Supplementary Note: Single substitutions in a nanobody against ribosomal protein L7Ae of Lutispora thermophila

The surface covered by the binder is a mostly greasy patch with charged residues around it, formed where helices, strands and connecting loops of the target meet. The target is ribosomal protein L7Ae from Lutispora thermophila, a member of a well-known family of RNA-binding proteins; the chain used may be one domain of it.

Target sequence: MLGMAYKAGQVVTGEDTTRNAIRKNRVKLLIIAEDASDNTKKRFINSSVYYNVPYVICLTKIEMSRSLGQKIRSVAGIIDEGIAKYLMNLVENCV

The binder is a nanobody, a single antibody domain that reaches its target mainly through three loops, CDR1, CDR2 and CDR3.

Starting binder sequence: QVQLVESGGGSVQAGGSLRLSCAASGSDFSRYIMGWYRQAPGKQRELVAAIIDPDTTNYADFVKGRFTISRDNAKNTVYLQMNSLKPEDTAVYYCKAIDLRRGPLAGRYSYWGQGTQVTVSS

Here is the predicted structure of the unmutated complex.
Amino acid sequence: MLGMAYKAGQVVTGEDTTRNAIRKNRVKLLIIAEDASDNTKKRFINSSVYYNVPYVICLTKIEMSRSLGQKIRSVAGIIDEGIAKYLMNLVENCV
Amino acid sequence: QVQLVESGGGSVQAGGSLRLSCAASGSDFSRYIMGWYRQAPGKQRELVAAIIDPDTTNYADFVKGRFTISRDNAKNTVYLQMNSLKPEDTAVYYCKAIDLRRGPLAGRYSYWGQGTQVTVSS
Repeated sequence: MLGMAYKAGQVVTGEDTTRNAIRKNRVKLLIIAEDASDNTKKRFINSSVYYNVPYVICLTKIEMSRSLGQKIRSVAGIIDEGIAKYLMNLVENCV
Repeated sequence: QVQLVESGGGSVQAGGSLRLSCAASGSDFSRYIMGWYRQAPGKQRELVAAIIDPDTTNYADFVKGRFTISRDNAKNTVYLQMNSLKPEDTAVYYCKAIDLRRGPLAGRYSYWGQGTQVTVSS
């Protein structure tokens, strides 16, 4: 899912880094891991609603890590608008 | 999939109170983030408050403790208690439901009510 999107620095990870990117309107789509803690999910959902950022709860941390070729904590913020739109069309795969 | 009907709007003097209600039908209410938004003439629609559960809410900065959002999942209803109303609170107030797992993906998985007018006179 995310592997094709990552290579050009078009994804941010880490809770603090991603939260700051959301606040600066850099994030076009937020992906929150299914196995993130409840506090982490609620914090990022609240931020996304506040800043009007699309989000989806999708993938385990392990699945994200495999897709991106690196360790992913609890969230991935997609910076590129085109990649975000492509991923949004795949949202049904995150059921 | 979800239909939302707001009520409780009306006219009130500054310093007064109103309680808005939004009744939801057509889907499992507990799966949604519920929110109140408002739009004054000539302005963009803006967030007032949102609620995931009683312990997880957010409020716009202009609310400053005057409004309280709450929800009753058994009644499929979200409320906005508005106290200490000011003339600048005059707007159409809209209820919004957002799919908890998918968010407002370009207008998909979110739904709006028709709005209820709130008018605060000085």

Residues are numbered sequentially along each chain, not by an antibody scheme. Nothing here was measured in a laboratory: structures and outcomes alike are computed.

In the starting model, target helix residues Lys42, Ile45, Asn46, Val49 and Tyr50 face CDR1, CDR2 and part of CDR3. The rest of CDR3 lies along target strand residues Tyr55 and Ile57 and reaches Met88 and Glu92 on another helix. Binder Asp53, Arg101 and Arg108 form salt bridges with target Lys42, Glu34 and Glu92, respectively. Each candidate below carries one substitution and is compared with the current lead, which at first is the starting design.

1. The first candidate carries A106G, in CDR3, and is level with the current lead by the score, so the lead is unchanged. Neither binder Ala106 nor its glycine replacement makes a steady contact with the target. Trading one very small side chain for none removes little, which plausibly explains the even result.

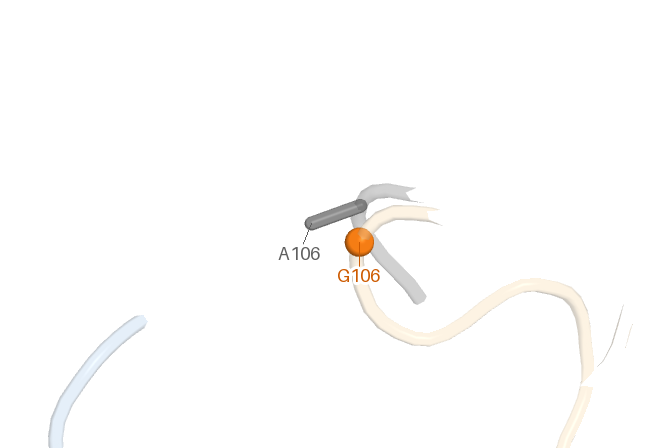
Close-up of A106G, with the old side chain in gray, the new one in orange and target residues, where drawn, in blue; here none is close enough to be drawn. Here and below, any dashes link polar atoms that lie close in one sampled model; the text follows the consensus of the predictions, so the two can differ.

2. I98F, also in CDR3, gives a poorer predicted binder, and the current lead stays. Binder Ile98 packs against target Val49, whereas Phe98 has no steady target contact. Binder Ile33 and Leu47 also lose their packing on target Tyr55 and Tyr50, while binder Asp61 gains a hydrogen bond to Tyr50. The larger, flat ring probably fits less well beside Val49 than the compact isoleucine.

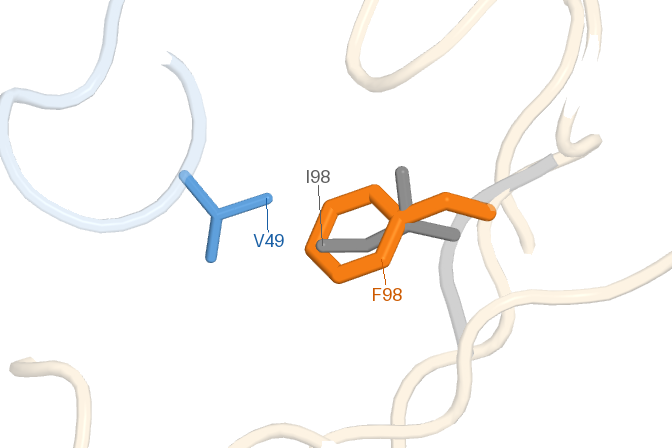
Close-up of I98F beside target Val49.

3. With R108P, near the end of CDR3, the candidate is far inferior by the score and is not carried forward. Binder Arg108 forms a salt bridge with target Glu92 in the lead. The model of the variant offers no dependable placement, so no replacement contacts can be read. Proline has no charge to pair with Glu92, a likely part of the loss.

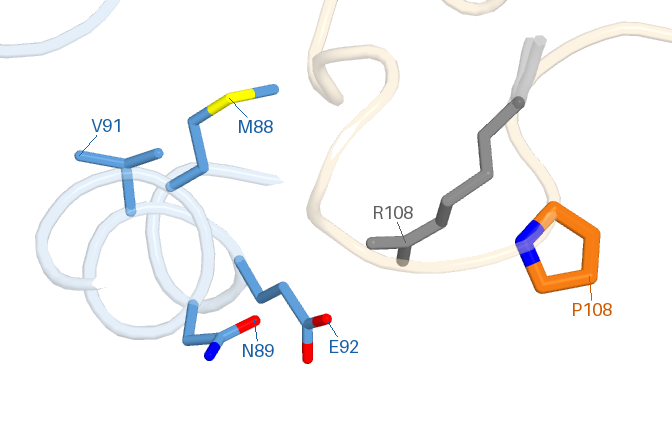
Close-up of R108P with target Met88, Asn89, Val91 and Glu92.

4. T56Q, in CDR2, makes a much poorer predicted binder, leaving the current lead in place. Binder Thr56 packs on target Lys42; with glutamine there, the predicted complex is too uncertain to interpret contact by contact. Glutamine is longer than threonine, and the extra length may be hard to fit at this point.

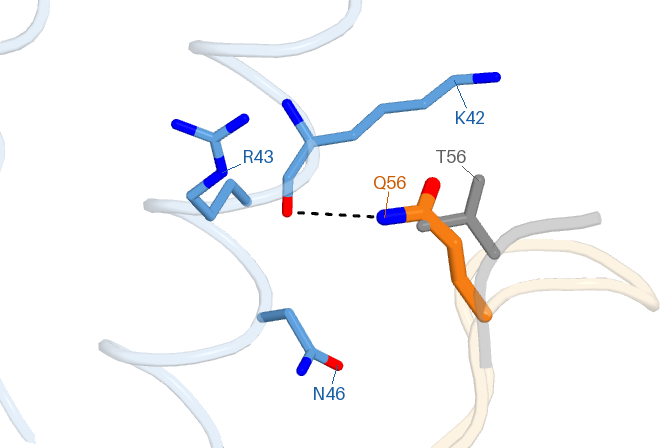
Close-up of T56Q with target Lys42, Arg43 and Asn46.

5. The candidate with Y109V, at the end of CDR3, is inferior by a wide margin, and the lead does not change. Binder Tyr109 only grazes target Glu92 in the lead, and the variant yields no reliable pose. So slight a contact does not explain so large a drop. Valine does remove both an aromatic ring and a hydroxyl group, but which of these matters is unclear.

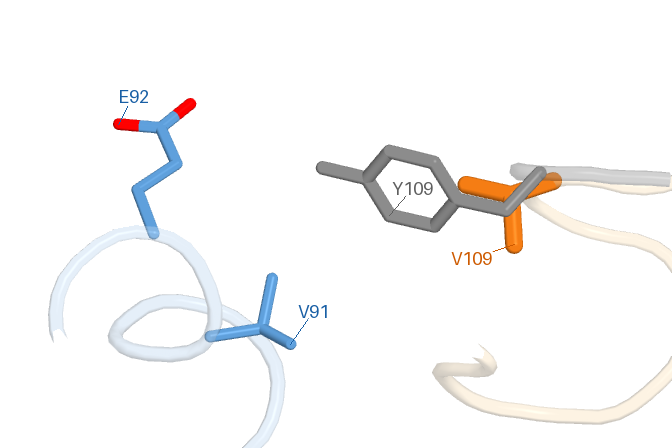
Close-up of Y109V, the variant laid onto the earlier design's pose, with target Val91 and Glu92.

6. N58S, in CDR2, is far inferior by the score; the current lead is kept. Binder Asn58 both hydrogen-bonds to target Asn46 and packs against it. The variant's placement on the target is not trustworthy enough to show what serine does instead. Serine is polar too, but shorter, so it may fail to reach Asn46 in the same way.

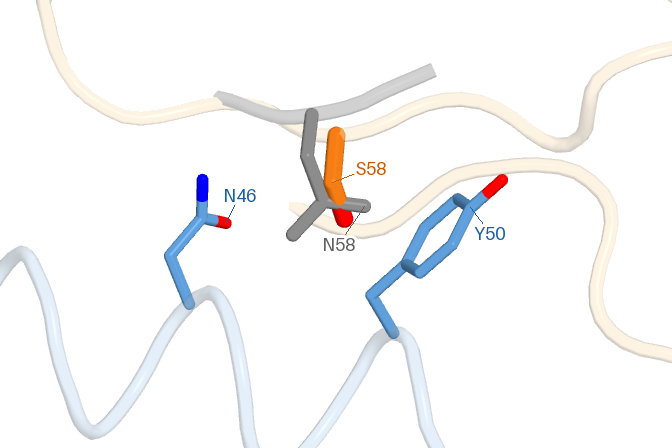
Close-up of N58S with target Asn46 and Tyr50.

7. T56I returns to the CDR2 position that faces target Lys42, and the candidate is a much poorer predicted binder than the current lead, which stands. Thr56 packs on Lys42 in the lead, while the isoleucine variant has no pose firm enough to analyze. Isoleucine, like glutamine, is larger than threonine, so limited space remains a reasonable inference for both results.

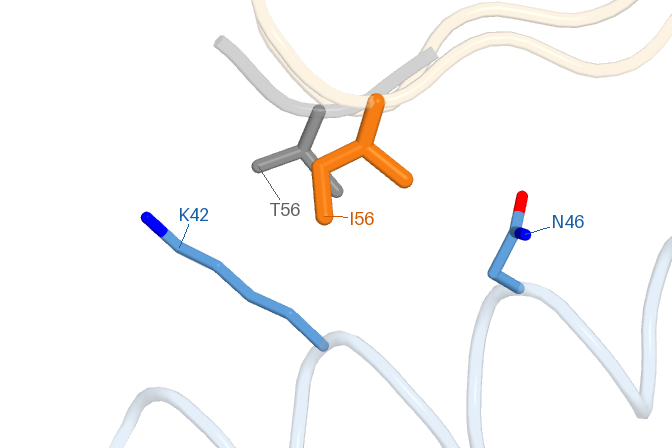
Close-up of T56I with target Lys42 and Asn46.

8. I33V, in CDR1, is superior by the score and becomes the current lead. Binder Ile33 packs on target Ile45 and Tyr55; Val33 touches Ile45, Val49 and Tyr55 only lightly. Elsewhere, the backbone of binder Asp99 gains a hydrogen bond to Tyr55. The contacts of residue 33 itself do not explain the gain. Valine is slightly smaller, and that may let neighboring parts of the binder settle better.

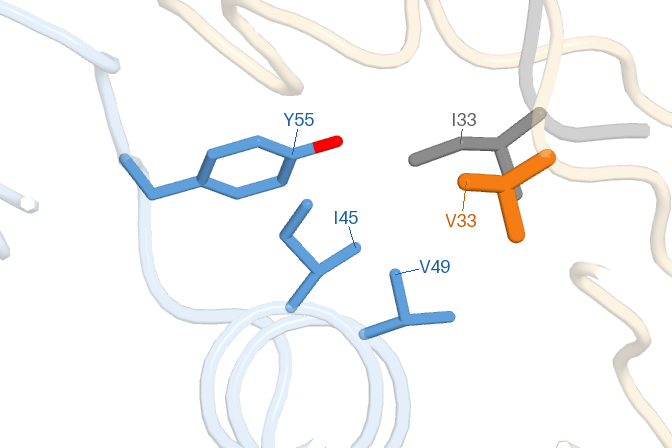
Close-up of I33V with target Ile45, Val49 and Tyr55.

9. R101P, in CDR3 and made on the lead that now carries Val33, is far inferior by the score and is set aside. Binder Arg101 forms a salt bridge with target Glu34, pairs backbone to backbone with target Ile57 and packs on that residue. None of this can be traced in the variant, whose pose is unreliable. Proline lacks the backbone N–H of other residues, which may disturb the pairing with Ile57.

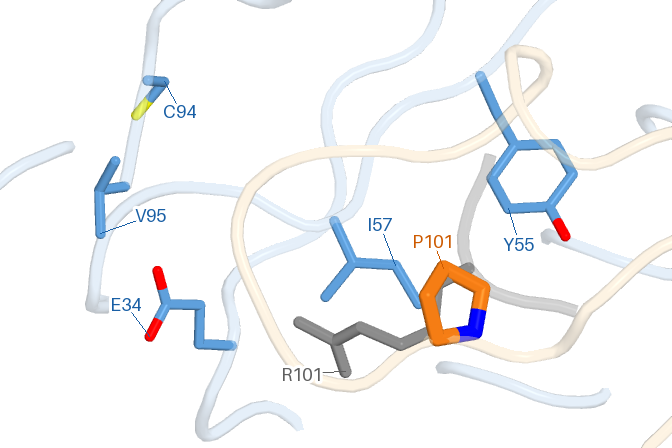
Close-up of R101P with target Glu34, Tyr55, Ile57, Cys94 and Val95.

10. The R101L candidate is a poorer predicted binder, though not drastically so, and the current lead remains. Leu101 keeps the backbone hydrogen bond with target Ile57 and the packing on it, but the salt bridge of Arg101 with target Glu34 disappears. Leucine carries no charge, so losing that pairing may contribute to the decline.

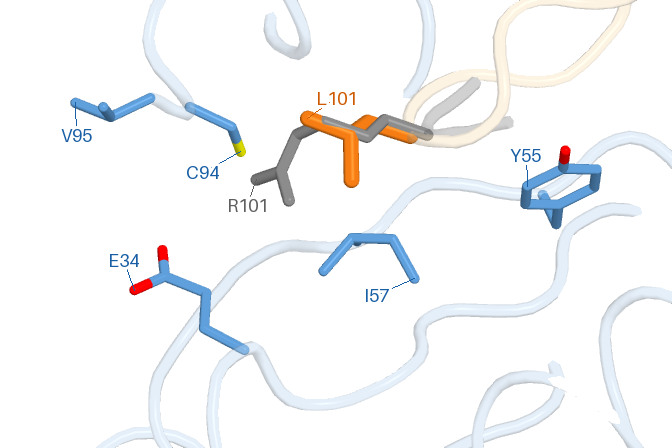
Close-up of R101L with target Glu34, Tyr55, Ile57, Cys94 and Val95.

11. P104L, in the middle of CDR3, gives a better predicted binder and is carried forward as the current lead, together with Val33. Binder Pro104 merely brushes target Val53 and Pro54, whereas Leu104 packs on Asn52 and Val53. Leucine's longer, flexible greasy side chain probably covers this target loop more fully.

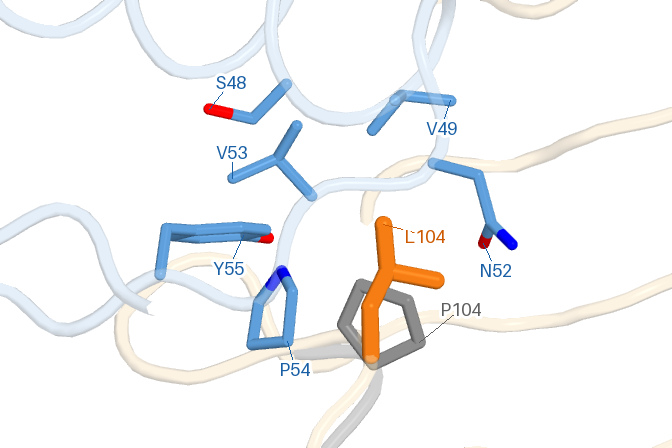
Close-up of P104L with target Ser48, Val49, Asn52, Val53, Pro54 and Tyr55.

12. R101T, tested on the lead with Val33 and Leu104, is far inferior by the score, and that lead is retained. Arg101 has the same three links as before: the salt bridge with target Glu34, the backbone hydrogen bond with Ile57 and the packing on Ile57. The threonine model has no settled pose to compare. Threonine is short as well as uncharged, and probably covers Ile57 less well.

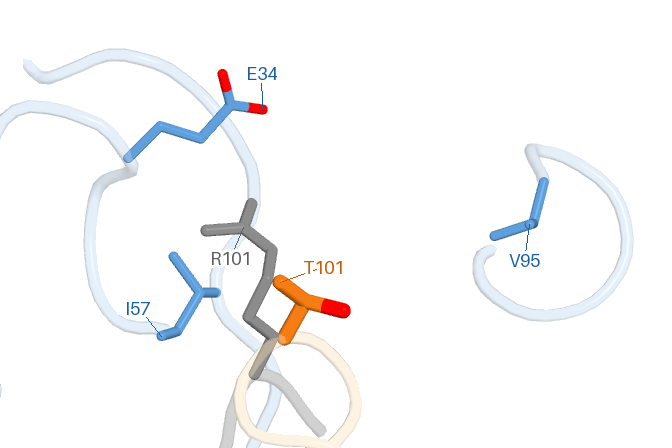
Close-up of R101T with target Glu34, Ile57 and Val95.

13. Y59D, in CDR2, leaves the predicted binder about as good as the current lead, which is not replaced. Both Tyr59 and Asp59 touch target Tyr50 only in passing. A position with so little contact can plausibly accept even a change from an aromatic to a charged side chain.

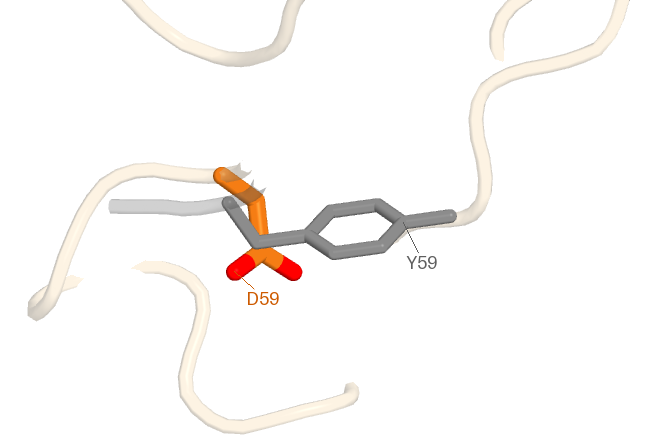
Close-up of Y59D, with no target residue close enough to be drawn.

14. R101H matches the current lead by the score, and the lead stays as it is. His101 keeps the backbone hydrogen bond and packing with target Ile57 but not the salt bridge with target Glu34. Binder Leu47 newly packs on target Val49, which may offset part of that loss. Losing the bridge is therefore not always costly in these predictions.

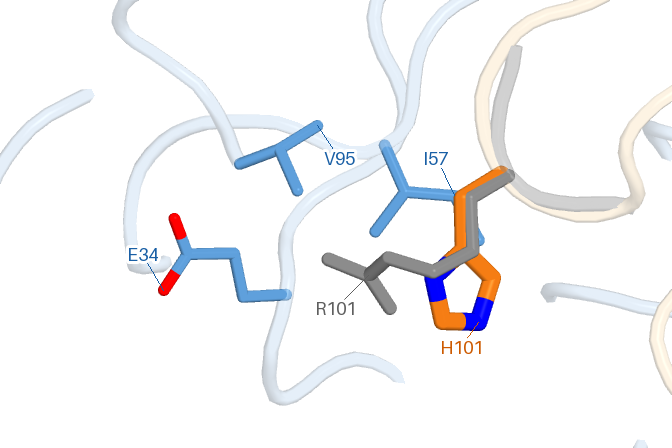
Close-up of R101H with target Glu34, Ile57 and Val95.

15. R101Y is neither a better nor a poorer predicted binder, and the current lead holds. Like histidine, Tyr101 keeps both links to target Ile57 and gives up the salt bridge with Glu34. Binder Ile98 also loses its packing on target Tyr55. Histidine and tyrosine are both aromatic and polar, unlike leucine, which may help them stand in for arginine.

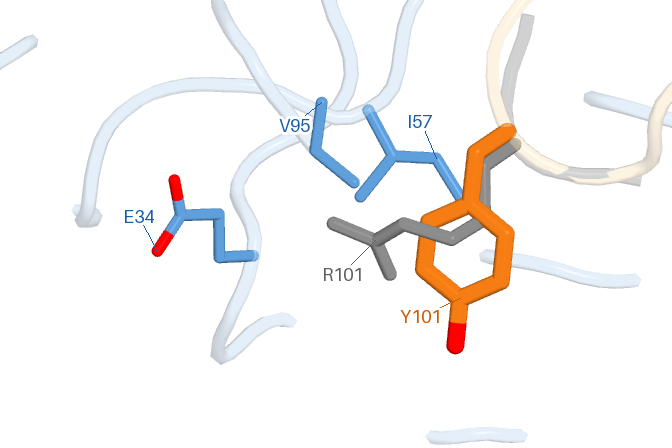
Close-up of R101Y with target Glu34, Ile57 and Val95.

16. L105F, in CDR3, comes out even with the current lead, which is kept. Binder Leu105 packs on target Met88 and Val91; Phe105 keeps these contacts and adds Leu29 and Pro54. The side chain of binder Arg102 gains a hydrogen bond to the backbone of target Glu92, and Leu104 packs on Tyr55, but the backbone of Leu100 loses its hydrogen bond to Tyr55. The larger ring reaches more of the greasy surface, and the loss elsewhere may cancel the benefit.

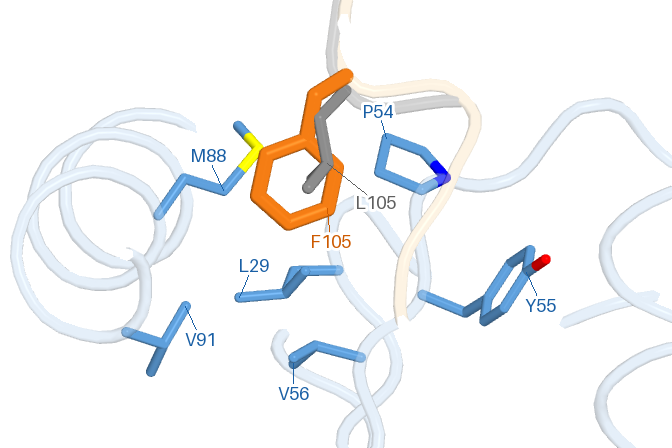
Close-up of L105F with target Leu29, Pro54, Tyr55, Val56, Met88 and Val91.

17. Y59Q performs on a par with the current lead by the score, so nothing is carried forward. Gln59, like Tyr59, makes only marginal contact with target Tyr50. The ring at this binder position seems to contribute little.

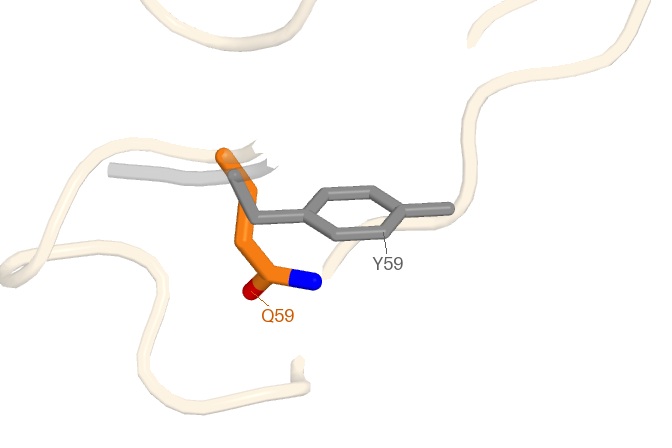
Close-up of Y59Q, with no target residue close enough to be drawn.

18. Y59F is likewise equivalent to the current lead as a predicted binder, and the lead is unchanged. Phe59 still just touches target Tyr50, so removing the tyrosine hydroxyl alters little there. The backbone hydrogen bond from binder Leu100 to target Tyr55 is lost, yet the score does not register a clear cost.

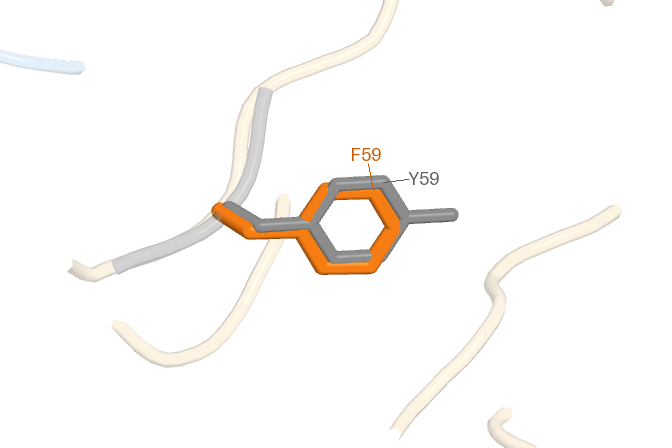
Close-up of Y59F, with no target residue close enough to be drawn.

19. R102F, in CDR3, is indistinguishable from the current lead by the score and does not replace it. Binder Arg102 packs on target Val56, and Phe102 packs on both Val56 and Val91, as suits a greasy ring. Other contacts shift both ways. Leu47 packs on target Val49, and the Arg101 side chain hydrogen-bonds to the backbones of Ile57 and Cys94. Against that, Thr56 loses Asn46, Ile98 loses Tyr55 and Arg108 loses its salt bridge with Glu92. These gains and losses may roughly balance.

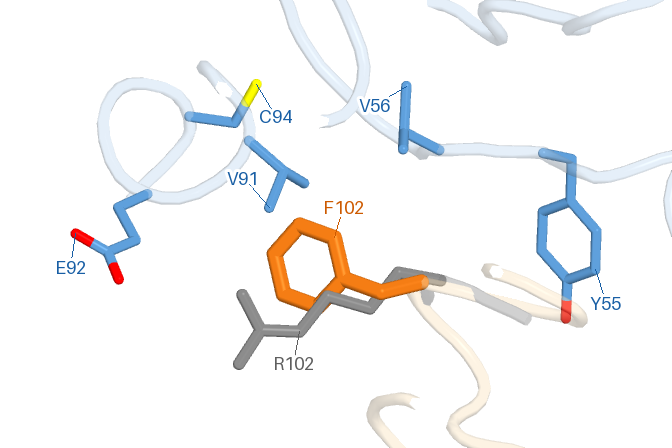
Close-up of R102F with target Tyr55, Val56, Val91, Glu92 and Cys94.

The overall best design is therefore the lead carrying I33V and P104L, and it is far superior to the starting design by the score.

Final binder sequence: QVQLVESGGGSVQAGGSLRLSCAASGSDFSRYVMGWYRQAPGKQRELVAAIIDPDTTNYADFVKGRFTISRDNAKNTVYLQMNSLKPEDTAVYYCKAIDLRRGLLAGRYSYWGQGTQVTVSS

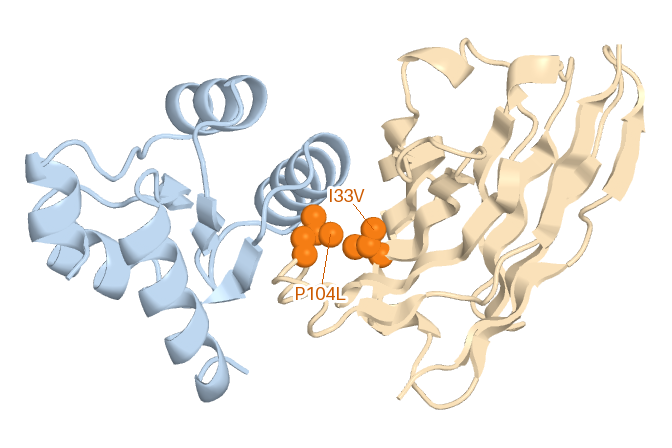
The whole final complex, with the target in pale blue, the binder in pale orange and the side chains that differ from the start as orange spheres.

What the predictions favor is a binder that fits the greasy patch closely and answers the polar and charged residues around it. In CDR2, they favor a compact threonine at 56, beside target Lys42 and Asn46, since both larger replacements fare far worse. Asparagine at 58 suits target Asn46 better than the shorter serine. Asp53 forms a salt bridge with Lys42, but no substitution tests it. Position 59 is permissive.

In CDR3, isoleucine at 98 is favored over phenylalanine beside target Val49, and leucine at 104 over proline beside Asn52 and Val53. Either leucine or phenylalanine serves at 105, against Met88 and Val91. At 102, arginine and phenylalanine score alike. Position 101 needs a side chain that keeps its hold on target Ile57: arginine, histidine and tyrosine are comparable, leucine is poorer, and threonine and proline are much poorer. The salt bridge with Glu34 is thus helpful at most, not essential. Arginine at 108 and tyrosine at 109, both near Glu92, are strongly favored over the single alternatives tried, proline and valine. The Arg108 salt bridge cannot be the whole reason, because the R102F candidate lacks it without a clear penalty.

In CDR1, valine at 33 is favored over isoleucine for reasons the contacts do not settle. The changes to avoid are extra bulk at 56, a shortened side chain at 58, and proline at 101 or 108.